The target was a protein from Actinomycetes that contains the N-terminal domain of a PadR transcription regulator.

Target sequence: MALTPLGVTILGLLCERTMHPYEMYQLADARRGRVVKIRPGSLYHTVSRLEGEGLVRTTGTDRAGNRPERTMYEVTDAGREALVHRVSDMLATPVPEYPQFPLALAEAHNVDAHTVVELLRERLDHLAREIDELDTAAALACSTEIPRIFLLGNEYLVTVARAEREWLRALVADIDSGALPWLSPELVERLTHSRRIPSGSAKD

The binder was a minibinder of 83 residues, which began as: GSLRERMRRLFRYVMDIVSSIEGGDRLLEQMREEFREIQEIDDPEEMIRQFLEMAYRGVSKPFDDERDVEDFLAFLRDRLERD

This is the structural model for those sequences.
């Protein structure tokens, strides 16, 4: 009943013009592959579901030369309304996504400090490549005069990636310098001593 | 509808994918003839198997990732067996 991310993507494409499903797949992958998992089977299933729900319909077939007819789809009025309602809800109502990296950070004390620093530096290298890719895409969009309203998703992604980079750099520096003490035999002993000293058994 | 009707609709999807690649016209001609032969198969399970093998050959290049090829073939099988 509720539109999936792939359903939102397909309806958004069809609001621009009619398309056959393989074209939808290519454009969805190119434009939304960073935020929606685009698999061919899932796309074709989603087109079928949207059609069954009356959100899209066939307009007929398109023909080029001696090639077989292509099944073309268009969005219906119901499909436009569903897209607007779903996007409005997504904009207003946060949904927990449970990313894995915060969990890894919450458990990082189980790994020794120098290994954590080395691993986070590897992550910073990945993040630098991600930021470079997003910057390159933004530069291309600027050079082809694509209006900013179509780039808000990319702006969000690069802004968050830069904030993550700054936070990680600071964390690595704090671990390296000792400003953030890591789990050590001394700390474990202190925590174990605290838990093992009920007020009645401690001499002071 | 009938298995043959469902398969004909799915064949349009396969041909659409194949027609989108360079050199696809020759493959399309071969696939049209093969599809006619497949439509004459009496055993539904064998007809489906032959159709999926033909589809695999047609979409293996455009998708270029074996996982995506298998995912698309799973879609085709689902529509032939359940719809």
């Amino acid at each position: 009943m509720a539109l999936t991310p792939l359903g939102v993507t397909i309806l958004g494409l069809l609001c621009e013009r009619t398309m056959h499903p393989y074209e939808m797949y290519q454009l969805a992958d190119a434009r939304r592959g960073r935020v929606v998992k685009i698999r061919p089977g899932s796309l074709y299933h989603t087109v079928s579901r949207l059609e069954g729900e009356g959100l899209v319909r066939t307009t007929g077939t398109d023909r080029a030369g001696n090639r077989p007819e292509r099944t073309m789809y268009e969005v219906t009025d119901a499909g436009r309304e569903a897209l607007v309602h779903r996007v409005s809800d997504m904009l207003a109502t946060p949904v927990p996504e449970y990313p894995q990296f915060p969990l890894a950070l919450a458990e990082a004390h189980n790994v020794d400090a120098h290994t954590v620093v080395e691993l986070l530096r590897e992550r910073l290298d990945h993040l630098a490549r991600e930021i470079d890719e997003l910057d390159t895409a933004a530069a291309l969009a600027c050079s082809t005069e694509i209006p900013r309203i179509f780039l808000l998703g990319n702006e969000y992604l690069v802004t968050v990636a830069r904030a993550e980079r700054e936070w990680l750099r600071a964390l690595v520096a704090d671990i390296d310098s000792g400003a953030l003490p890591w789990l050590s035999p001394e700390l474990v002993e202190r925590l174990t001593h605290s838990r093992r000293i009920p007020s009645g058994s401690a001499k002071d | 509808g009938s298995l043959r009707e469902r398969m004909r609709r799915l064949f349009r999807y396969v041909m659409d994918i194949v027609s989108s690649i360079e050199g696809g016209d020759r493959l399309l001609e071969q696939m049209r003839e093969e599809f006619r032969e497949i439509q004459e198969i009496d055993d539904p399970e064998e007809m489906i198997r032959q159709f999926l093998e033909m589809a695999y050959r047609g979409v293996s290049k455009p998708f270029d990732d074996e996982r995506d090829v298998e995912d698309f073939l799973a879609f085709l099988r689902d529509r032939l067996e359940r719809d």

The site included a helical surface of the target bearing P21, Y22, Y25, P40, G41, Y44 and H45, flanked by a loop from R63 to E69 and the strand that follows it. At the start, the binder's first helix laid Y13, I17 and S20 against this surface, while its F63 and the fourth helix's F72 and F75 covered the area around target P40. Every structure here was computed, and every binding outcome was inferred from those structures without measurement.

The starting binder served as the first working design. A version bearing R9E, D25S and D68P was predicted to stick to the target far less well, and no reliable binding arrangement emerged. Binder R9 had formed a salt bridge with target E51, so glutamate would set like charges together. Binder D68 had rested against target P40, and proline there could have strained the fourth helix. D25 had made no lasting contact. Any one edit's share of the loss was unknown.

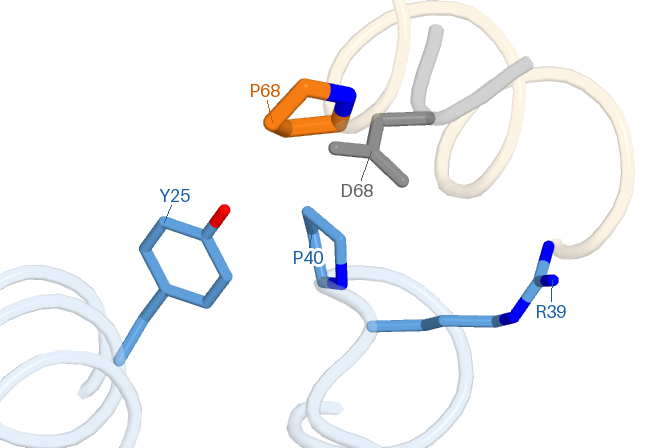
The binder's D68P edit is shown near target Y25, R39 and P40, with the old side chain gray, the new one orange and target residues blue. These views use one predicted model apiece and draw its polar contacts as dashes; the text counts only contacts that most of the models share.

The binder with Y13A and I17V underperformed the working design in prediction. Binder Y13 had touched target P21 and Y44 and hydrogen-bonded to Y73, whereas alanine kept only Y44. Valine at binder position 17 retained target Y22 and added Y44. Meanwhile, binder D16 left target R70 and formed hydrogen bonds with Y44 and the Y22 backbone. Losing the aromatic ring may have outweighed these gains.

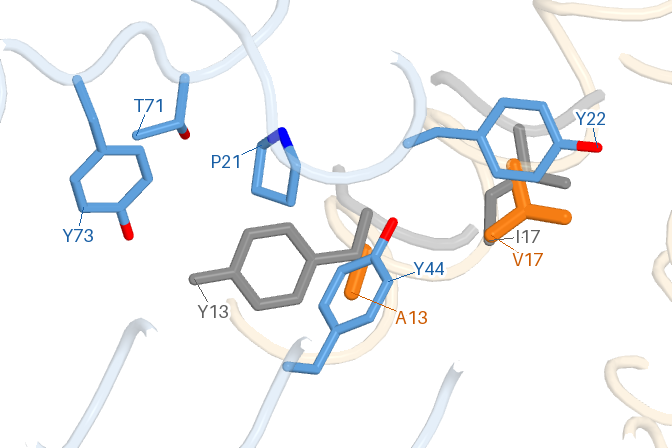
Binder edits Y13A and I17V are shown with target P21, Y22, Y44, T71 and Y73.

For D16F and D25W, predicted binding was much lower, and the binder could not be placed with confidence. Both edits exchanged a small acid for a bulky ring. Binder D16 had lain against target R70, so phenylalanine may have crowded the interface while removing a favorable charge. The tryptophan's effect could not be separated from this.

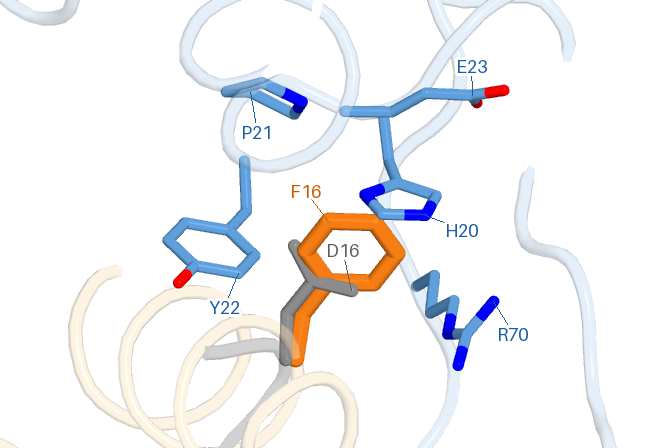
The binder's D16F edit is overlaid on the earlier pose, near target H20, P21, Y22, E23 and R70.

Making D16N, I17E and F72L together was expected to make the binder stick far less tightly, and it yielded no dependable model of the complex. Asparagine removed the binder's charge beside target R70, glutamate put a charge where isoleucine had met target Y22, and leucine replaced the ring covering target P40 and Y44. Burying an acid or shrinking a nonpolar contact could each have been costly.

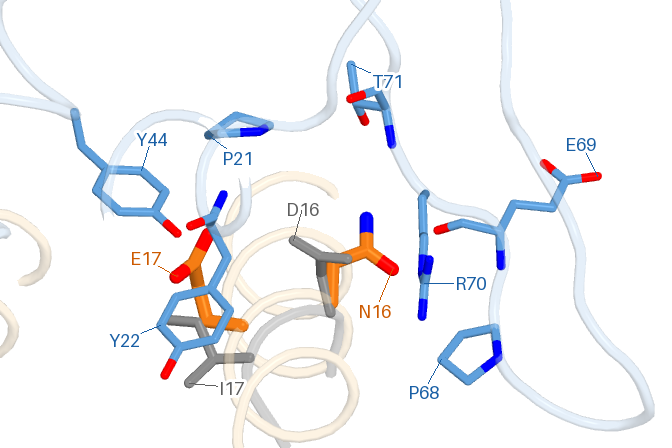
Binder edits D16N and I17E are overlaid on the earlier pose, with target P21, Y22, Y44, R70 and their neighbors.

With Y13F, S19F and D71E, the expected affinity decreased sharply. Binder F13 kept target P21 and Y44 but had no hydroxyl to offer Y73, and binder F19 reached target R67 and P68. The longer acid at binder position 71 hydrogen-bonded to target S42 instead of the G41 backbone. Binder F63 also lost target Y22 and Y25, and binder F72 lost target P40, suggesting that the new loop contacts did not repay a loosened aromatic cluster.

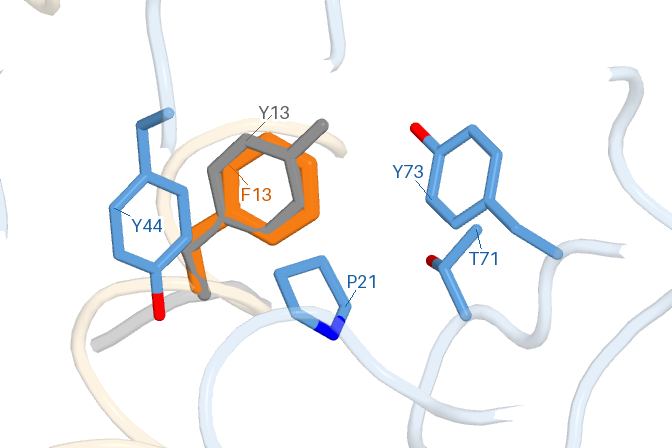
The binder's Y13F edit is shown among target P21, Y44, T71 and Y73.

With S20V and R67P, the modelled affinity fell. Valine at binder position 20 touched target Y22, as serine had. Proline removed an apparent repulsion between binder R67 and target R39, but also most of their contact. The contacts did not settle the cause, although both new residues favor helices less than many alternatives.

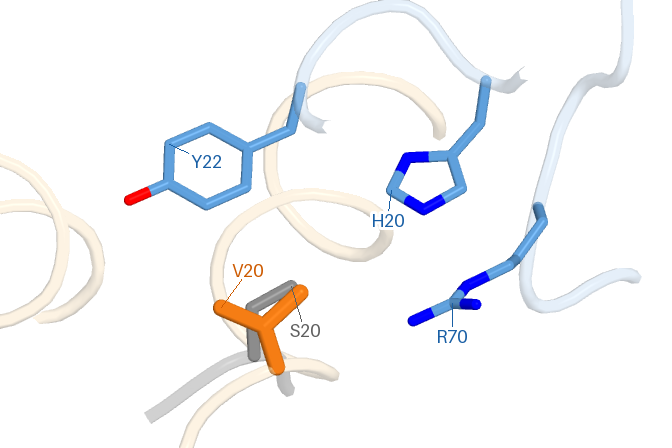
The binder's S20V edit is shown beside target H20, Y22 and R70.

The binder bearing D16M and F72P was predicted to hold the target far more weakly than the working design. It adopted a different pose, with binder M16 against target R31 and binder P72 making no consistent contact. Proline removed the ring that had covered target P40 and Y44 and may have disrupted the fourth helix, though losing the aspartate could also have mattered.

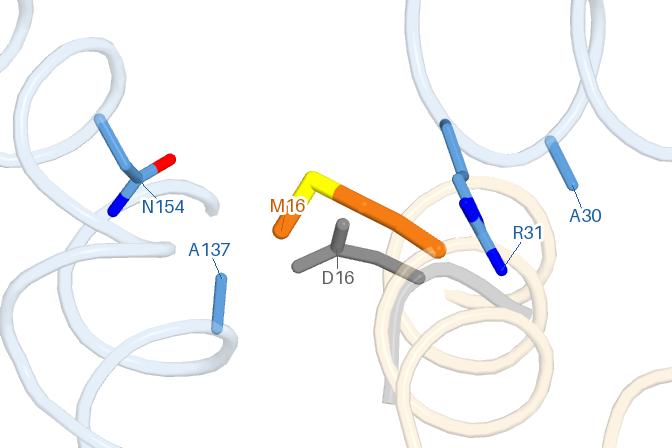
The binder's D16M edit is shown near target A30, R31, A137 and N154, with the old binder laid onto the new pose.

The design with R32Q, Q39M and R82E roughly matched the working design in predicted binding. Binder R32 had hydrogen-bonded to the backbone of target N66, while glutamine only grazed target P68. Binder positions 39 and 82 stayed clear of the target before and after. That hydrogen bond therefore seemed dispensable.

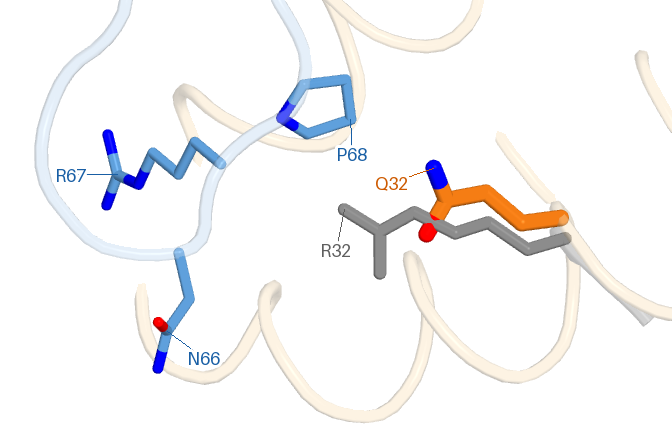
The binder's R32Q edit is shown beside target N66, R67 and P68.

For R9K and S19E, computed binding was about steady. Lysine preserved the binder's salt bridge to target E51, and glutamate turned a glancing contact with target R70 into another salt bridge. Binder Y13 also reached target T71. Exposed charge pairs often gain little over their interactions with water, which may explain the lack of benefit.

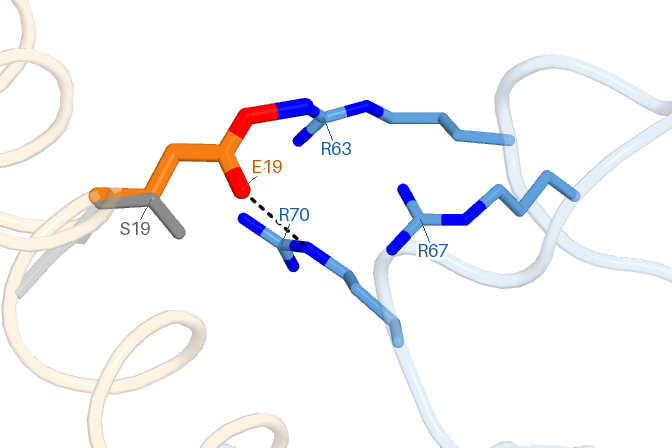
The binder's S19E edit is shown with target R63, R67 and R70.

D71E and F75W were predicted to loosen the binder's hold greatly, leaving its placement uncertain. Binder D71 had hydrogen-bonded to the backbone of target G41, and binder F75 had lain across target G41, Y44 and H45. Glycine lets a partner approach closely, so two larger side chains may have been too much for this spot.

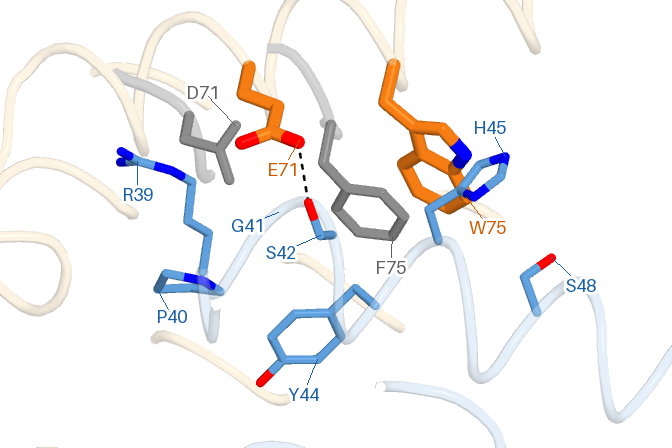
Binder edits F75W and D71E are shown near target R39, P40, G41, S42, Y44, H45 and S48.

With D68T, D71G and D78A, affinity was expected to decrease steeply, and no trustworthy pose was found. These edits stripped the fourth helix of acids that had met target P40, R39 and G41, and H45, respectively. The binder probably lost charge complementarity near target R39, and glycine may also have destabilized the helix.

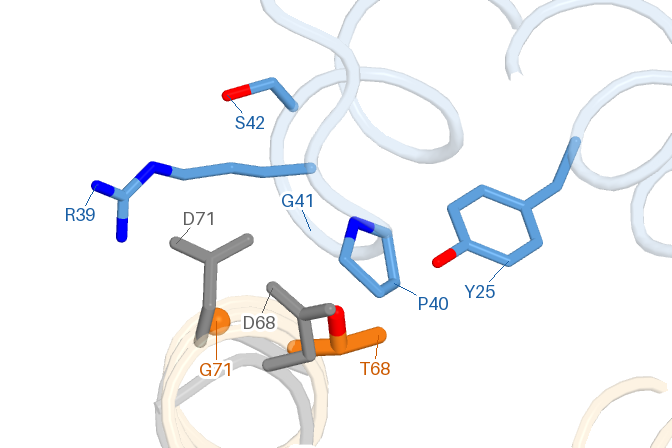
Binder edits D68T and D71G are overlaid on the earlier pose, with target Y25, R39, P40, G41 and S42.

With Y13N, L28Q and F75Y, the predicted affinity stayed about where it was. Binder N13 kept only target Y44, and binder Q28 gave up leucine's contact with target P68. Binder Y75 covered target G41, Y44 and H45 just as phenylalanine had. The contacts did not explain why the losses cost so little, but a ring at binder position 13 was evidently not always required. The starting sequence remained the working design.

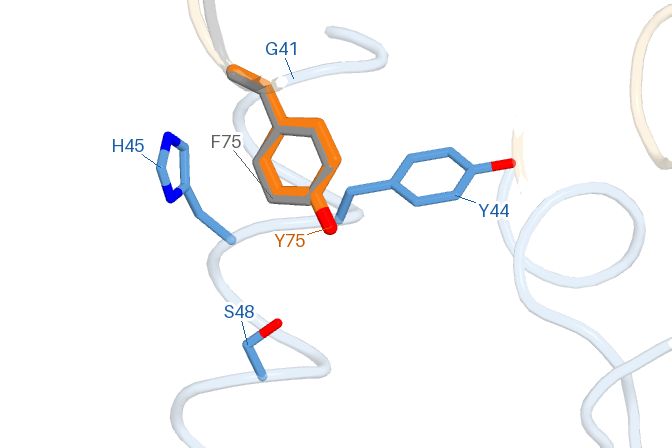
The binder's F75Y edit is shown against target G41, Y44, H45 and S48.

The binder bearing I17V and L28Q was predicted to stick better than the working design, and took its place. Binder V17 touched target Y22 and Y44, while binder Q28 lay against target P68 and E69 and hydrogen-bonded to the E69 backbone. Binder D16 moved from target R70 to P21, bonding to Y44 and the Y22 backbone, although binder Y13 lost target P21 and Y73.

The same aspartate bonds had appeared when I17V accompanied Y13A, suggesting that the smaller valine let the first helix settle differently. Neither edit had improved the prediction in its earlier combination, so neither could take sole credit.

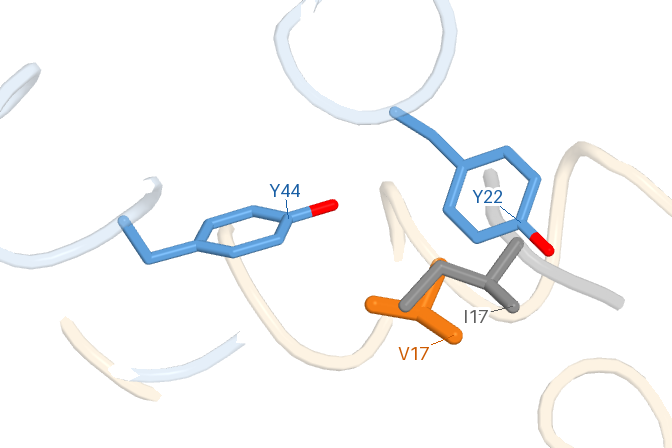
The binder's I17V edit is shown against target Y22 and Y44.

Adding S20A, R79M and R82P gave a binder predicted to outbind the working design, and these edits were carried forward too. Binder A20 kept serine's contact with target Y22. Binder M79 gave up arginine's hydrogen bond to target S48 and only brushed H45 and S48, while binder P82 stayed off the interface. No new contact clearly explained the gain, though alanine favors helices and suits an aromatic neighbor.

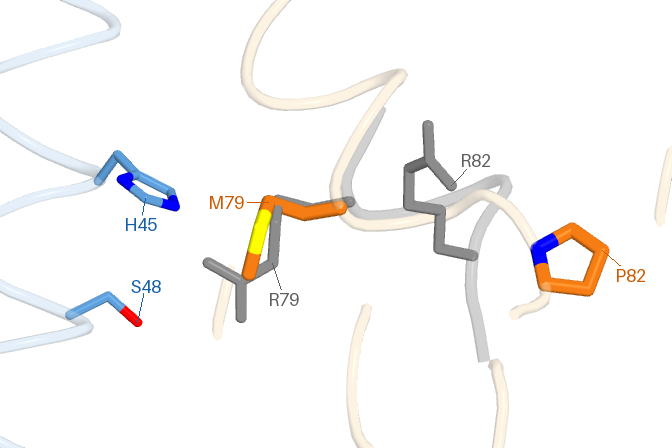
Binder edits R79M and R82P are shown with target H45 and S48.

For Y13R and D16M, predicted binding was far lower, with no credible placement of the binder. In the working design, Y13 lay against target Y44 and S48, and D16 hydrogen-bonded to target H20, Y44 and the Y22 backbone. Methionine could not reproduce that network, and arginine brought a flexible, charged chain to a site that had held a ring.

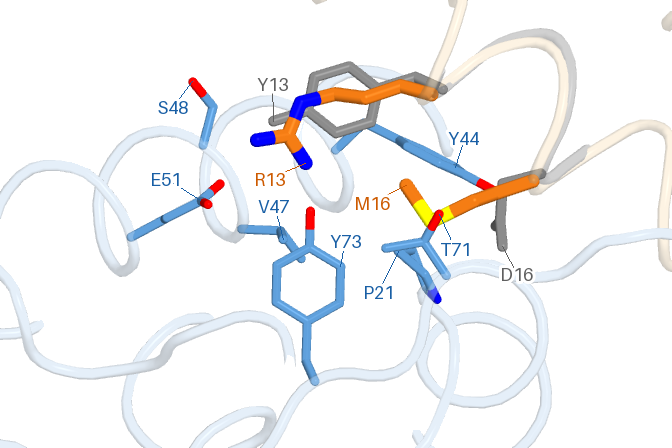
Binder edits D16M and Y13R are overlaid on the earlier pose, with target P21, Y44, S48, E51, Y73 and their neighbors.

Together, R12S, Q28L and F63L were expected to make the binder stick much less tightly. Binder position 12 was marginal with either residue. Binder L28 touched target R67 and P68 but lost the bond to the E69 backbone, and binder L63 kept target P40 while losing Y22 and Y25. Binder D16 left target P21 and paired with R70. That salt bridge and new hydrogen bonds elsewhere apparently could not offset the losses.

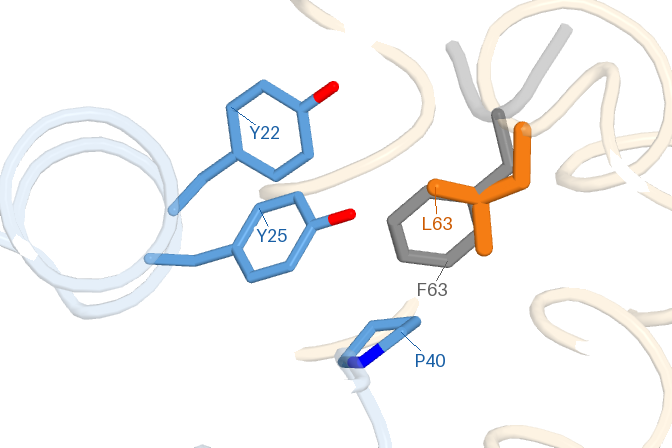
The binder's F63L edit is shown with target Y22, Y25 and P40.

With Y13D and M15V, the computed affinity decreased greatly. Binder D13 kept target Y44 but lost S48, and placed an acid in the vicinity of target E51. Binder position 15 merely skimmed target E69 either way. Binder D16 again formed a salt bridge with target R70, losing its close fit against P21 and Y44, which suggested a less favorable seating of the helix.

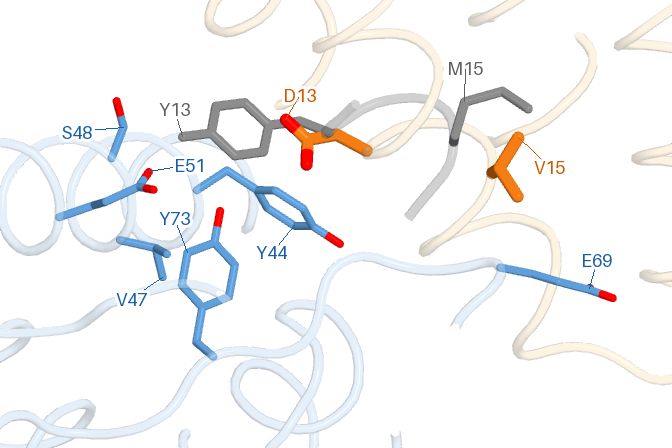
Binder edits Y13D and M15V are shown with target Y44, V47, S48, E51, E69 and Y73.

With Y13N, V17I and I21V, the predicted affinity fell a long way. Binder N13 lost target S48, I17 still touched target Y22 and Y44, and binder position 21 stayed out of contact. Binder D16 shifted from target H20 and P21 toward R70, a change that binder D78's new bond to target H45 seemingly did not repay. Since Y13N had been tolerated earlier, its effect may have depended on context, or the other edits may have been responsible.

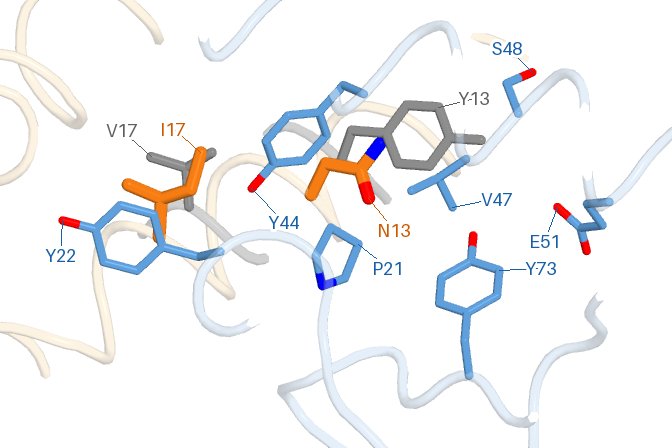
Binder edits Y13N and V17I are shown with target P21, Y22, Y44, S48, Y73 and their neighbors.

The best design overall carried I17V, S20A, L28Q, R79M and R82P. It had a confidently modelled interface and was predicted to bind far better than the starting binder.

Final sequence: GSLRERMRRLFRYVMDVVSAIEGGDRLQEQMREEFREIQEIDDPEEMIRQFLEMAYRGVSKPFDDERDVEDFLAFLRDMLEPD

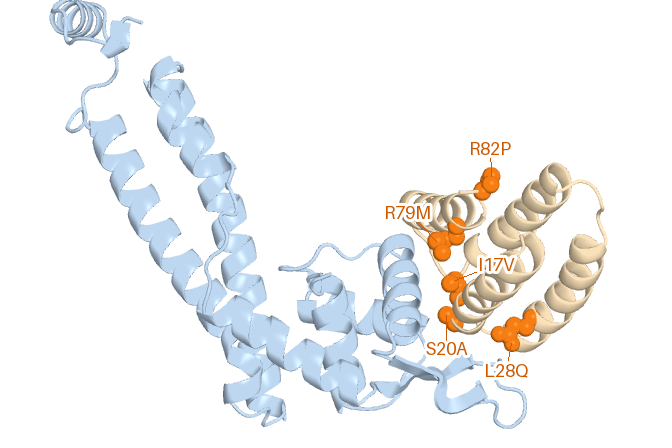
The final complex is shown with the target pale blue, the binder pale orange and the side chains that differ from the start as orange spheres.

For this target, the predictions favored a short acid at binder position 16, bonded to target H20, Y44 and the Y22 backbone. Small nonpolar residues suited the binder positions nearby, with valine at 17 and alanine at 20 against target Y22. Tyrosine was the safest choice at binder position 13, and glutamine at 28 could bond to the backbone of the target's loop.

They also favored binder rings over target Y22, Y25, P40, G41 and Y44: phenylalanine at 63 and 72, and phenylalanine or tyrosine at 75. Aspartates at binder positions 68 and 71 bordered this cluster, bonding to target Y25 and the G41 backbone. Most edits came in groups, so these preferences remained inferences. The changes to avoid, as predicted, were replacing binder D16 or D71, shrinking F63 or F72, putting a charge at 13 or 17, and introducing proline into the fourth helix. Extra salt bridges to target R70 brought no evident reward.